# Mutating a minibinder against Immunity protein 53

The starting design is an 81-residue minibinder that rests its N-terminal loop and its first and third helices against Immunity protein 53 from Flavobacteriales. The target sequence may represent one domain of that protein.

Target: MIMTIKELEDWMFQNNIKNTFTPNFRYVTDIGEGLENLSGLYVWYYIDERGNRTDVKYFNSEKDAVLFLIDYLINER

Starting design: SPVIVNIPQDVYDVARDLQDILDAGRARGEFYQSDLDAIRRHLKELRRLINEMDPKAELEIRFLRRVLRPFEKSYEEALNQ

This is the structural model for those sequences.
């Protein structure tokens, strides 16, 4: 079961999924979807071509943030 | 389904700035006095913003107070470098 961002990153690597989402693989200013961890405040967002943060979602646990991104990768890409 | 928490934008902005200061000091291996002062000011602002939230937002406030503790611990660690 994938419960952490690190486990998610490993899963993506093992499955040849390009990781442009998690903190070790994107800059916070990159265009597109991102996931941040600010000392336990987990934030999902999209950065548009103008640099605006949109579609912002906050999670209260790493597990919830990871589950959201897994669902996103499987069902909405 | 993931749990989504409604966090005020200004709280996020302060938390992000604080995290950036912490990350930079950690990468350098030291915190300057100006960094320590900035961390203290950001922590004070975070506490103020949380205290000003609508008291009906009980879940969000409880969550943010929990997130505040790691930031406070990081400040203590930076002071004791």
């Amino acid at each position: 079961m994938i419960m952490t961002i690190k486990e998610l990153e490993d899963w993506m690597f093992q499955n040849n999924i390009k990781n442009t989402f998690t903190p070790n693989f994107r800059y916070v200013t990159d265009i597109g979807e991102g996931l941040e961890n600010l000392s336990g405040l987990y934030v999902w967002y999209y950065i548009d071509e103008r640099g605006n943060r949109t579609d912002v979602k906050y999670f209260n646990s790493e597990k919830d943030a990871v589950l959201f991104l897994i669902d996103y990768l499987i069902n909405e890409r | 389904s993931p749990v989504i928490v409604n966090i005020p934008q200004d709280v996020y902005d302060v938390a992000r700035d604080l995290q950036d200061i912490l990350d930079a000091g950690r990468a350098r291996g030291e915190f300057y006095q100006s960094d320590l002062d900035a961390i203290r000011r950001h922590l004070k602002e975070l506490r103020r913003l949380i205290n000003e939230m609508d008291p009906k937002a009980e879940l969000e406030i409880r969550f943010l107070r929990r997130v505040l503790r790691p930031f406070e611990k990081s400040y203590e660690e930076a002071l004791n470098q």

All structures and outcomes here are computed predictions, untested by experiment.

In the binder's loop, Pro2 lies against target Phe59, Asp64 and Phe68, while Val5 forms a backbone hydrogen bond with target Tyr58. From helix 1, Tyr12 and Arg16 reach target Glu36 and Leu38, and Gln19 hydrogen-bonds to target Ser39. Helix 3 covers target Ser39, Leu41 and Asn60.

Each step mutates the template, meaning the best design so far, and is compared with it. All mutations are in the binder.

## Arg16→Asp + Phe71→Ser

Does Arg16→Asp + Phe71→Ser reduce the binder's predicted affinity? Yes, it seems to decrease, so the starting design remains the template.

Binder Arg16 forms a salt bridge with target Glu36, and binder Phe71 leans on target Ser39. The variant cannot be placed reliably, so its contacts are unknown. Aspartate may repel Glu36 and serine offers less surface than a ring, but their effects cannot be separated.

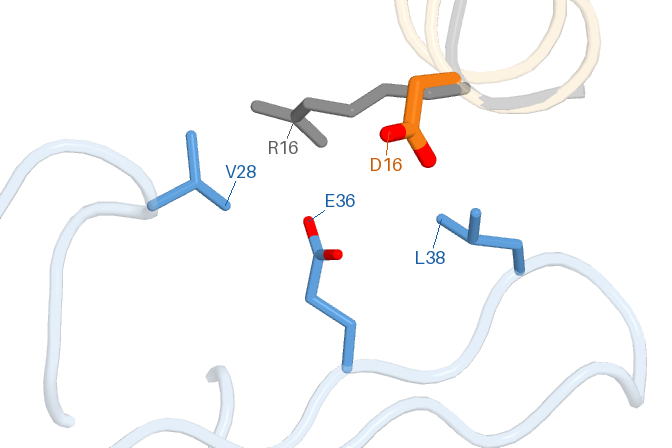
Arg16→Asp, overlaid on the earlier pose near target Val28, Glu36 and Leu38, with the old side chain gray, the new one orange and target residues blue. Each close-up shows one of several predicted models, with close polar atoms joined by dashes; the text goes by what most predictions agree on, which may be fewer bonds.

## Val5→Leu

Is the Val5→Leu variant likely to gain or lose affinity? It is predicted to gain, and it becomes the template.

Binder Leu5 keeps the backbone bond to target Tyr58 and extends its side-chain contact from target Asn60 to Tyr58 and Phe59. Nearby, the backbone of binder Val3 gains hydrogen bonds to target Asn60 and Asp64. The longer nonpolar side chain probably seats the loop better along this aromatic stretch of strand.

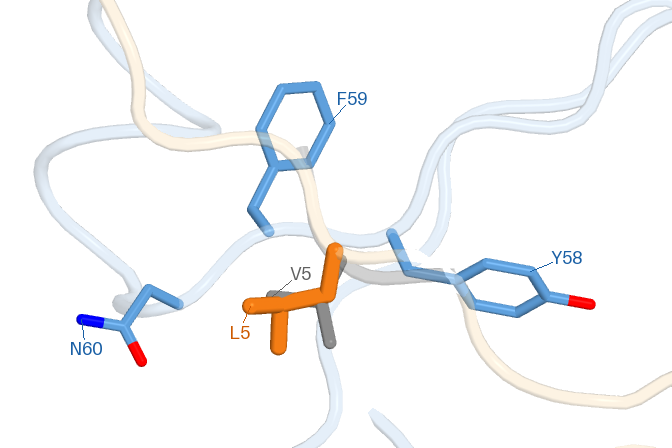
Val5→Leu beside target Tyr58, Phe59 and Asn60.

## Val3→Tyr + Arg16→Ser

If you tried Val3→Tyr + Arg16→Ser, what would you anticipate for binding? A large decline is predicted, and the template stays.

Binder Val3 holds the loop against target Asn60 and Asp64, where a bulky tyrosine might fit poorly. Serine at binder position 16 cannot form the salt bridge to target Glu36. No dependable arrangement emerges, and either mutation could be responsible.

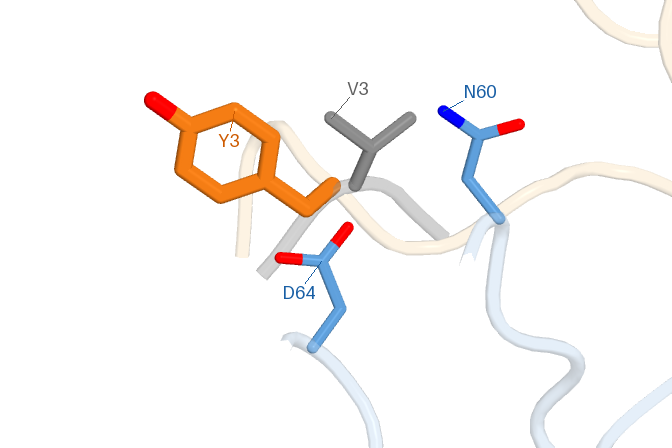
Val3→Tyr beside target Asn60 and Asp64.

## Arg16→Met

Does Arg16→Met reduce affinity? Yes, predicted affinity falls sharply, and the mutation is dropped.

Methionine could in principle mimic arginine's nonpolar contact with target Leu38, but it has no charge to pair with target Glu36. The variant's placement is uncertain, yet this lone mutation suggests that the salt bridge matters.

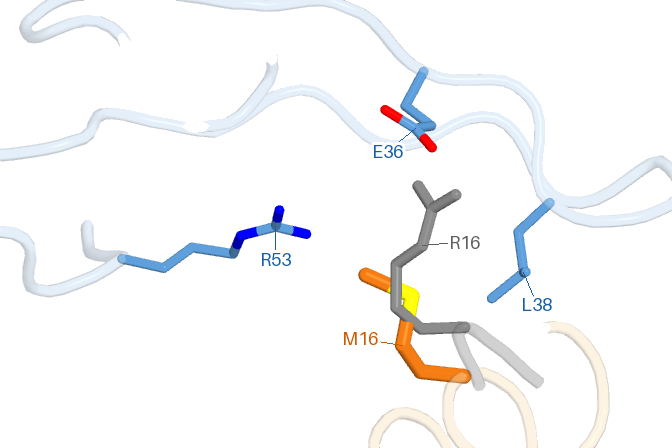
Arg16→Met near target Glu36, Leu38 and Arg53.

## Tyr12→Ala + Phe71→Tyr

Would Tyr12→Ala + Phe71→Tyr gain or lose affinity? It is expected to lose a great deal, leaving the template unchanged.

Binder Tyr12 hydrogen-bonds to target Glu36 and Arg53 and lies against Leu38, Val43 and Tyr58. Alanine removes its ring and hydroxyl, while tyrosine at binder position 71 adds a hydroxyl near target Leu38 and Ser39. With both changed and no trustworthy complex to inspect, neither can be blamed alone.

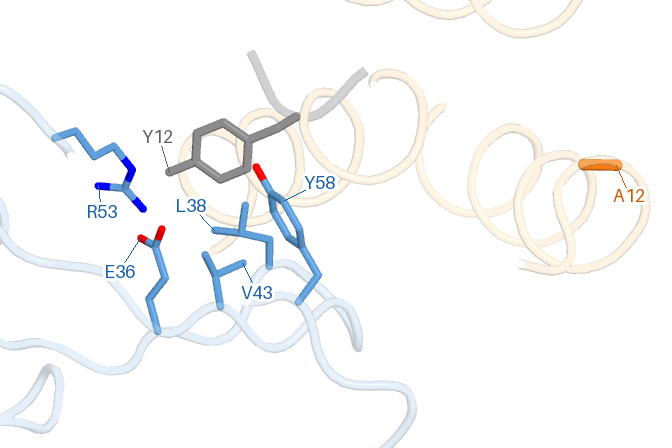
Tyr12→Ala, overlaid on the earlier pose among target Glu36, Leu38, Val43, Arg53 and Tyr58.

## Gln19→Met

What would you expect Gln19→Met to do to binding? The prediction is a steep decline, so glutamine stays.

Binder Gln19 touches target Leu38 and hydrogen-bonds to both the backbone and side chain of target Ser39. Methionine is similar in size but lacks the amide, which may be why the variant finds no well-defined position.

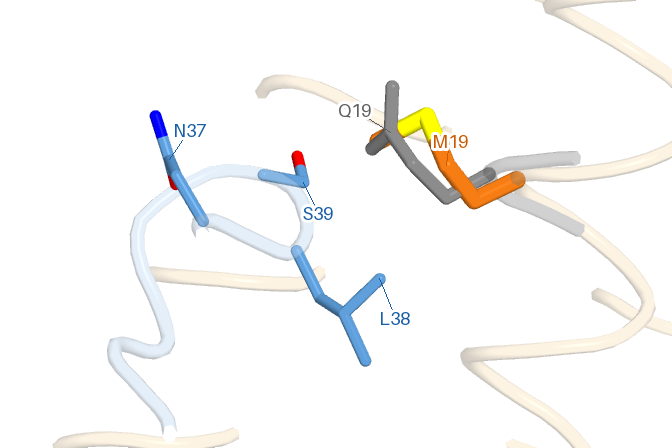
Gln19→Met beside target Asn37, Leu38 and Ser39.

## Ile7→Leu + Val67→Trp

Does Ile7→Leu + Val67→Trp weaken binding? Yes, modelled affinity drops greatly, and the pair is set aside.

Binder Ile7 meets target Tyr58, and binder Val67 meets target Leu41. The new contacts are unresolved. Tryptophan may be too large to fit between helix 3 and the target, though the altered branching at position 7 could also contribute.

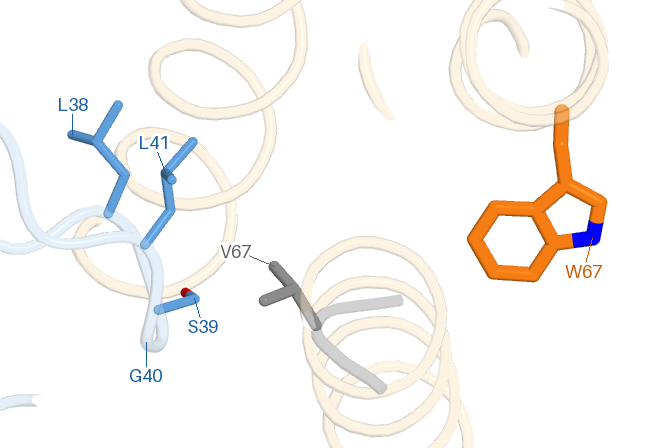
Val67→Trp, overlaid on the earlier pose beside target Leu38, Ser39, Gly40 and Leu41.

## Ile4→Met + Tyr12→Trp

Is affinity likely to rise or fall with Ile4→Met + Tyr12→Trp? It is predicted to fall a long way, and the template holds.

Binder Ile4 lies along target Lys57 and Phe59, and methionine is a more flexible substitute. Tryptophan enlarges the ring at binder position 12 and removes the hydroxyl that reaches target Glu36 and Arg53. Either could disturb the fit, but no reliable structure shows how.

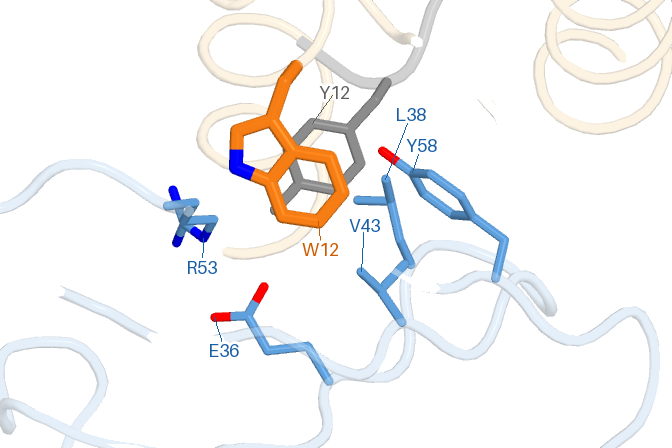
Tyr12→Trp among target Glu36, Leu38, Val43, Arg53 and Tyr58.

## Phe71→Thr

If you tried Phe71→Thr, how would binding respond? A large decline is computed, so phenylalanine is retained.

From helix 3, binder Phe71 covers target Leu38 and Ser39. The variant has no convincing placement, and a small, polar threonine probably cannot supply the same surface.

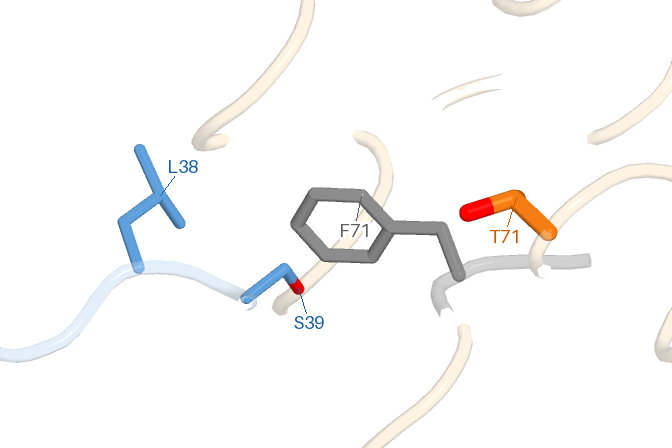
Phe71→Thr beside target Leu38 and Ser39.

## Val67→Ser

Does Val67→Ser reduce affinity? Yes, the predicted decrease is large, and valine stays.

Binder Val67 makes a hydrophobic contact with target Leu41. Where serine would sit is unclear, but its hydroxyl is presumably a poor partner for leucine.

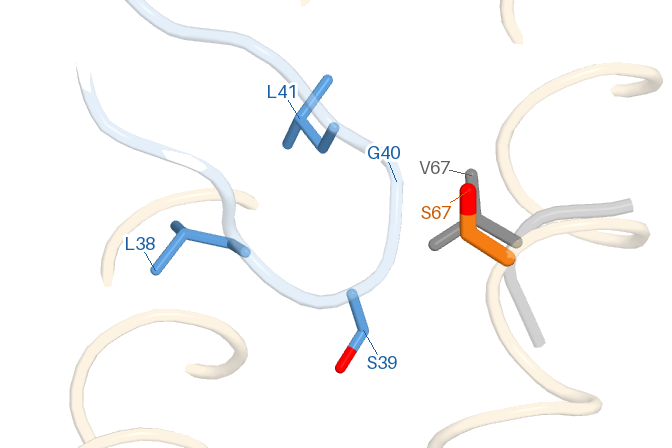
Val67→Ser near target Leu38, Ser39, Gly40 and Leu41.

## Tyr12→Gln

Should the Tyr12→Gln variant gain or lose affinity? It is expected to lose heavily and is not kept.

Glutamine can form hydrogen bonds but lacks the ring that binder Tyr12 lays against target Leu38, Val43 and Tyr58. The complex becomes uncertain, suggesting that glutamine is a poor substitute in this template.

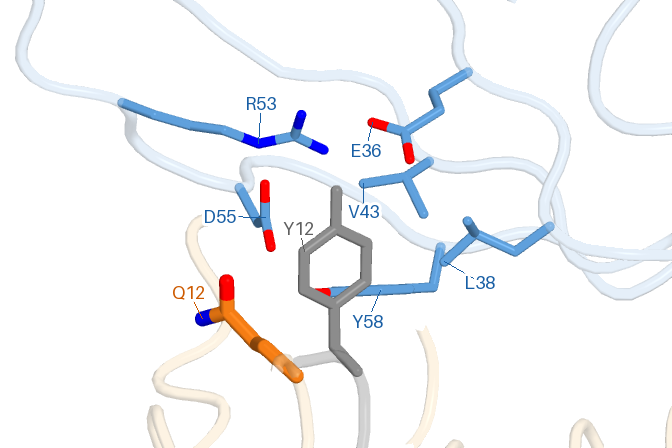
Tyr12→Gln among target Glu36, Leu38, Val43, Arg53, Asp55 and Tyr58.

## Tyr12→Ile + Gln19→Leu

What outcome would you anticipate from Tyr12→Ile + Gln19→Leu? Predicted binding declines severely, and neither mutation is adopted.

These nonpolar side chains cannot reproduce helix 1's hydrogen bonds to target Glu36, Arg53 and Ser39, and no clear binding mode appears. The Gln19→Met result suggests that losing the amide could be enough, leaving isoleucine's share unknown.

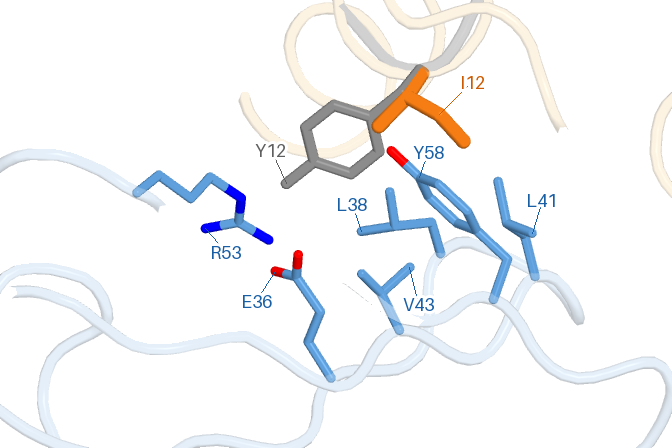
Tyr12→Ile, overlaid on the earlier pose among target Glu36, Leu38, Leu41, Val43, Arg53 and Tyr58.

## Phe63→Val + Pro70→Asn

Does Phe63→Val + Pro70→Asn reduce affinity? No, predicted affinity increases greatly, and this variant becomes the template.

In helix 3, binder Val63 keeps phenylalanine's contact with target Asn60 but gives up target Leu41. Binder Asn70 touches target Ser39, as proline does, and adds a hydrogen bond to its backbone. Binder Ile7 now reaches target Leu41, and binder Val67 reaches target Gly40. Less bulk and a new polar bond may let the helix settle more snugly, but the credit belongs to the pair.

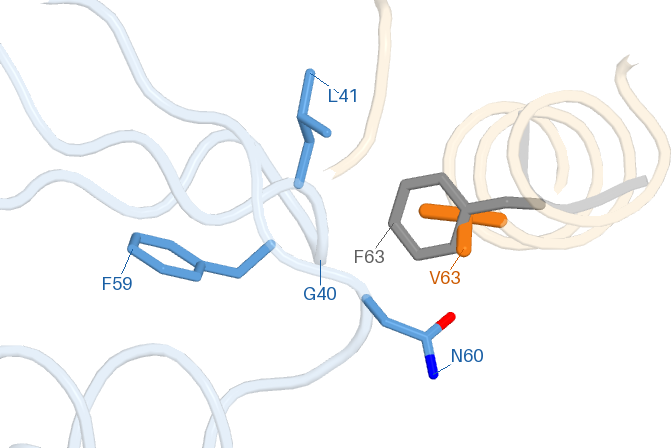
Phe63→Val near target Gly40, Leu41, Phe59 and Asn60.

## Val3→Leu + Ala15→Gly

Is Val3→Leu + Ala15→Gly likely to gain or lose affinity? A loss is predicted, so the template stands.

The backbone of binder Leu3 bonds to target Tyr58 instead of Asn60 and Asp64. Binder Pro2 loses target Asp64 and Phe68, and binder Ile4 loses target Phe59. This loop shift may outweigh new contacts made by the helices. Binder Gly15, like alanine, only grazes target Leu38, but glycine could also destabilize helix 1.

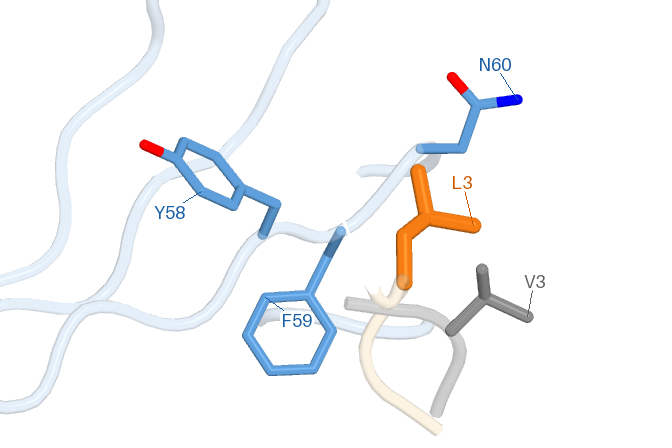
Val3→Leu beside target Tyr58, Phe59 and Asn60, with the old binder overlaid on the new pose.

## Tyr12→Ala + Ile21→Thr

If you tried Tyr12→Ala + Ile21→Thr, what would you anticipate for binding? An improvement is predicted, and both mutations join the template.

Binder Ala12 retains only the contact with target Tyr58, and binder position 21 has no steady contact before or after. The contacts do not explain the gain. Alanine's earlier appearance involves a different partner mutation and a template without Val63 and Asn70, so either difference may account for the contrast.

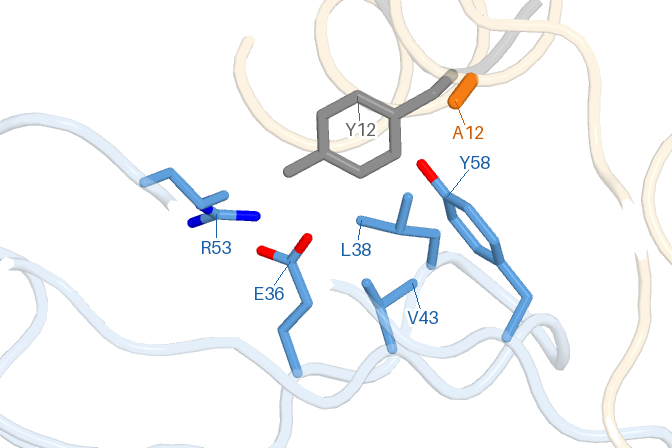
Tyr12→Ala among target Glu36, Leu38, Val43, Arg53 and Tyr58.

## Ala12→Leu

Does Ala12→Leu reduce affinity? Yes, computed affinity decreases, and alanine stays.

Whereas binder Ala12 rests on target Tyr58, leucine merely brushes target Leu38, Leu41, Asp55 and Tyr58. The binder's loop also shifts: Pro2 trades target Asp64 and Phe68 for Lys57, and Val3 loses its bond to target Asp64 while gaining one to Tyr58. Leucine seems to displace the binder without fitting closely itself.

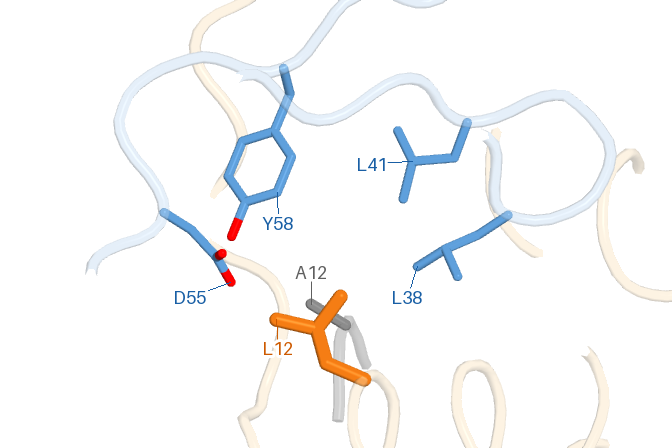
Ala12→Leu near target Leu38, Leu41, Asp55 and Tyr58.

## Gln33→Glu + Leu79→Glu

Would Gln33→Glu + Leu79→Glu gain or lose affinity? Likely neither: predicted affinity is about the same, and the template is unchanged.

Binder positions 33 in helix 2 and 79 in helix 3 make no lasting target contact in either version, which probably explains why the added charges matter little.

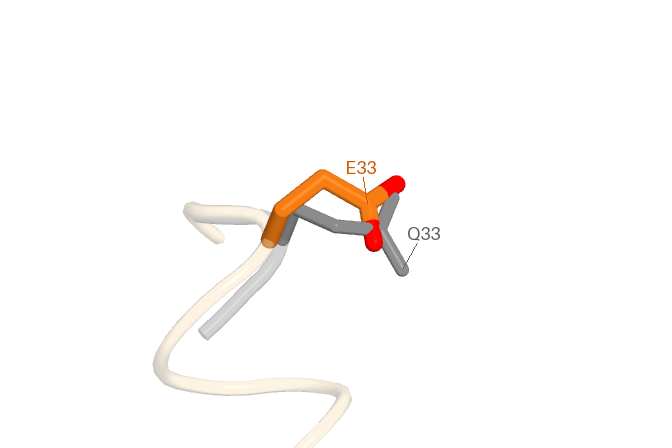
Gln33→Glu, with no target residue close enough to be drawn.

## The resulting design and the target's preferences

The best design carries Val5→Leu + Tyr12→Ala + Ile21→Thr + Phe63→Val + Pro70→Asn. It is predicted to bind far better than the start, with a confidently modelled interface.

Final design: SPVILNIPQDVADVARDLQDTLDAGRARGEFYQSDLDAIRRHLKELRRLINEMDPKAELEIRVLRRVLRNFEKSYEEALNQ

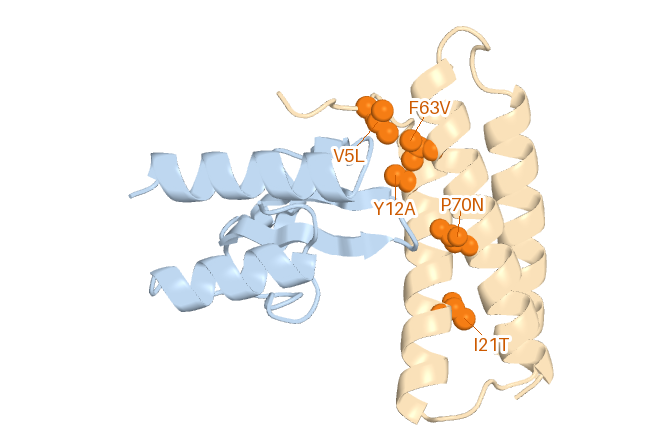
The final complex, with the target pale blue, the binder pale orange and side chains that differ from the start as orange spheres.

The predictions favor a binder loop whose backbone pairs with target Tyr58 and Asn60. Nonpolar binder residues Pro2, Val3, Ile4, Leu5 and Ile7 line this site, with leucine preferred over valine at position 5.

On helix 1, they favor a positive Arg16 for target Glu36 and the amide of Gln19 for target Ser39. Binder position 12 appears to depend on context: tyrosine outperforms glutamine in an earlier template, while alanine outperforms leucine in the final one.

On helix 3, they favor Val63 together with a hydrogen-bonding Asn70, a compact hydrophobic Val67 against target Leu41, and the ring of Phe71 over target Ser39.

The same predictions argue against removing the binder's charge at 16 or amide at 19, putting small polar residues at 67 or 71, and making changes that pull its loop away from target Asp64 and Phe68.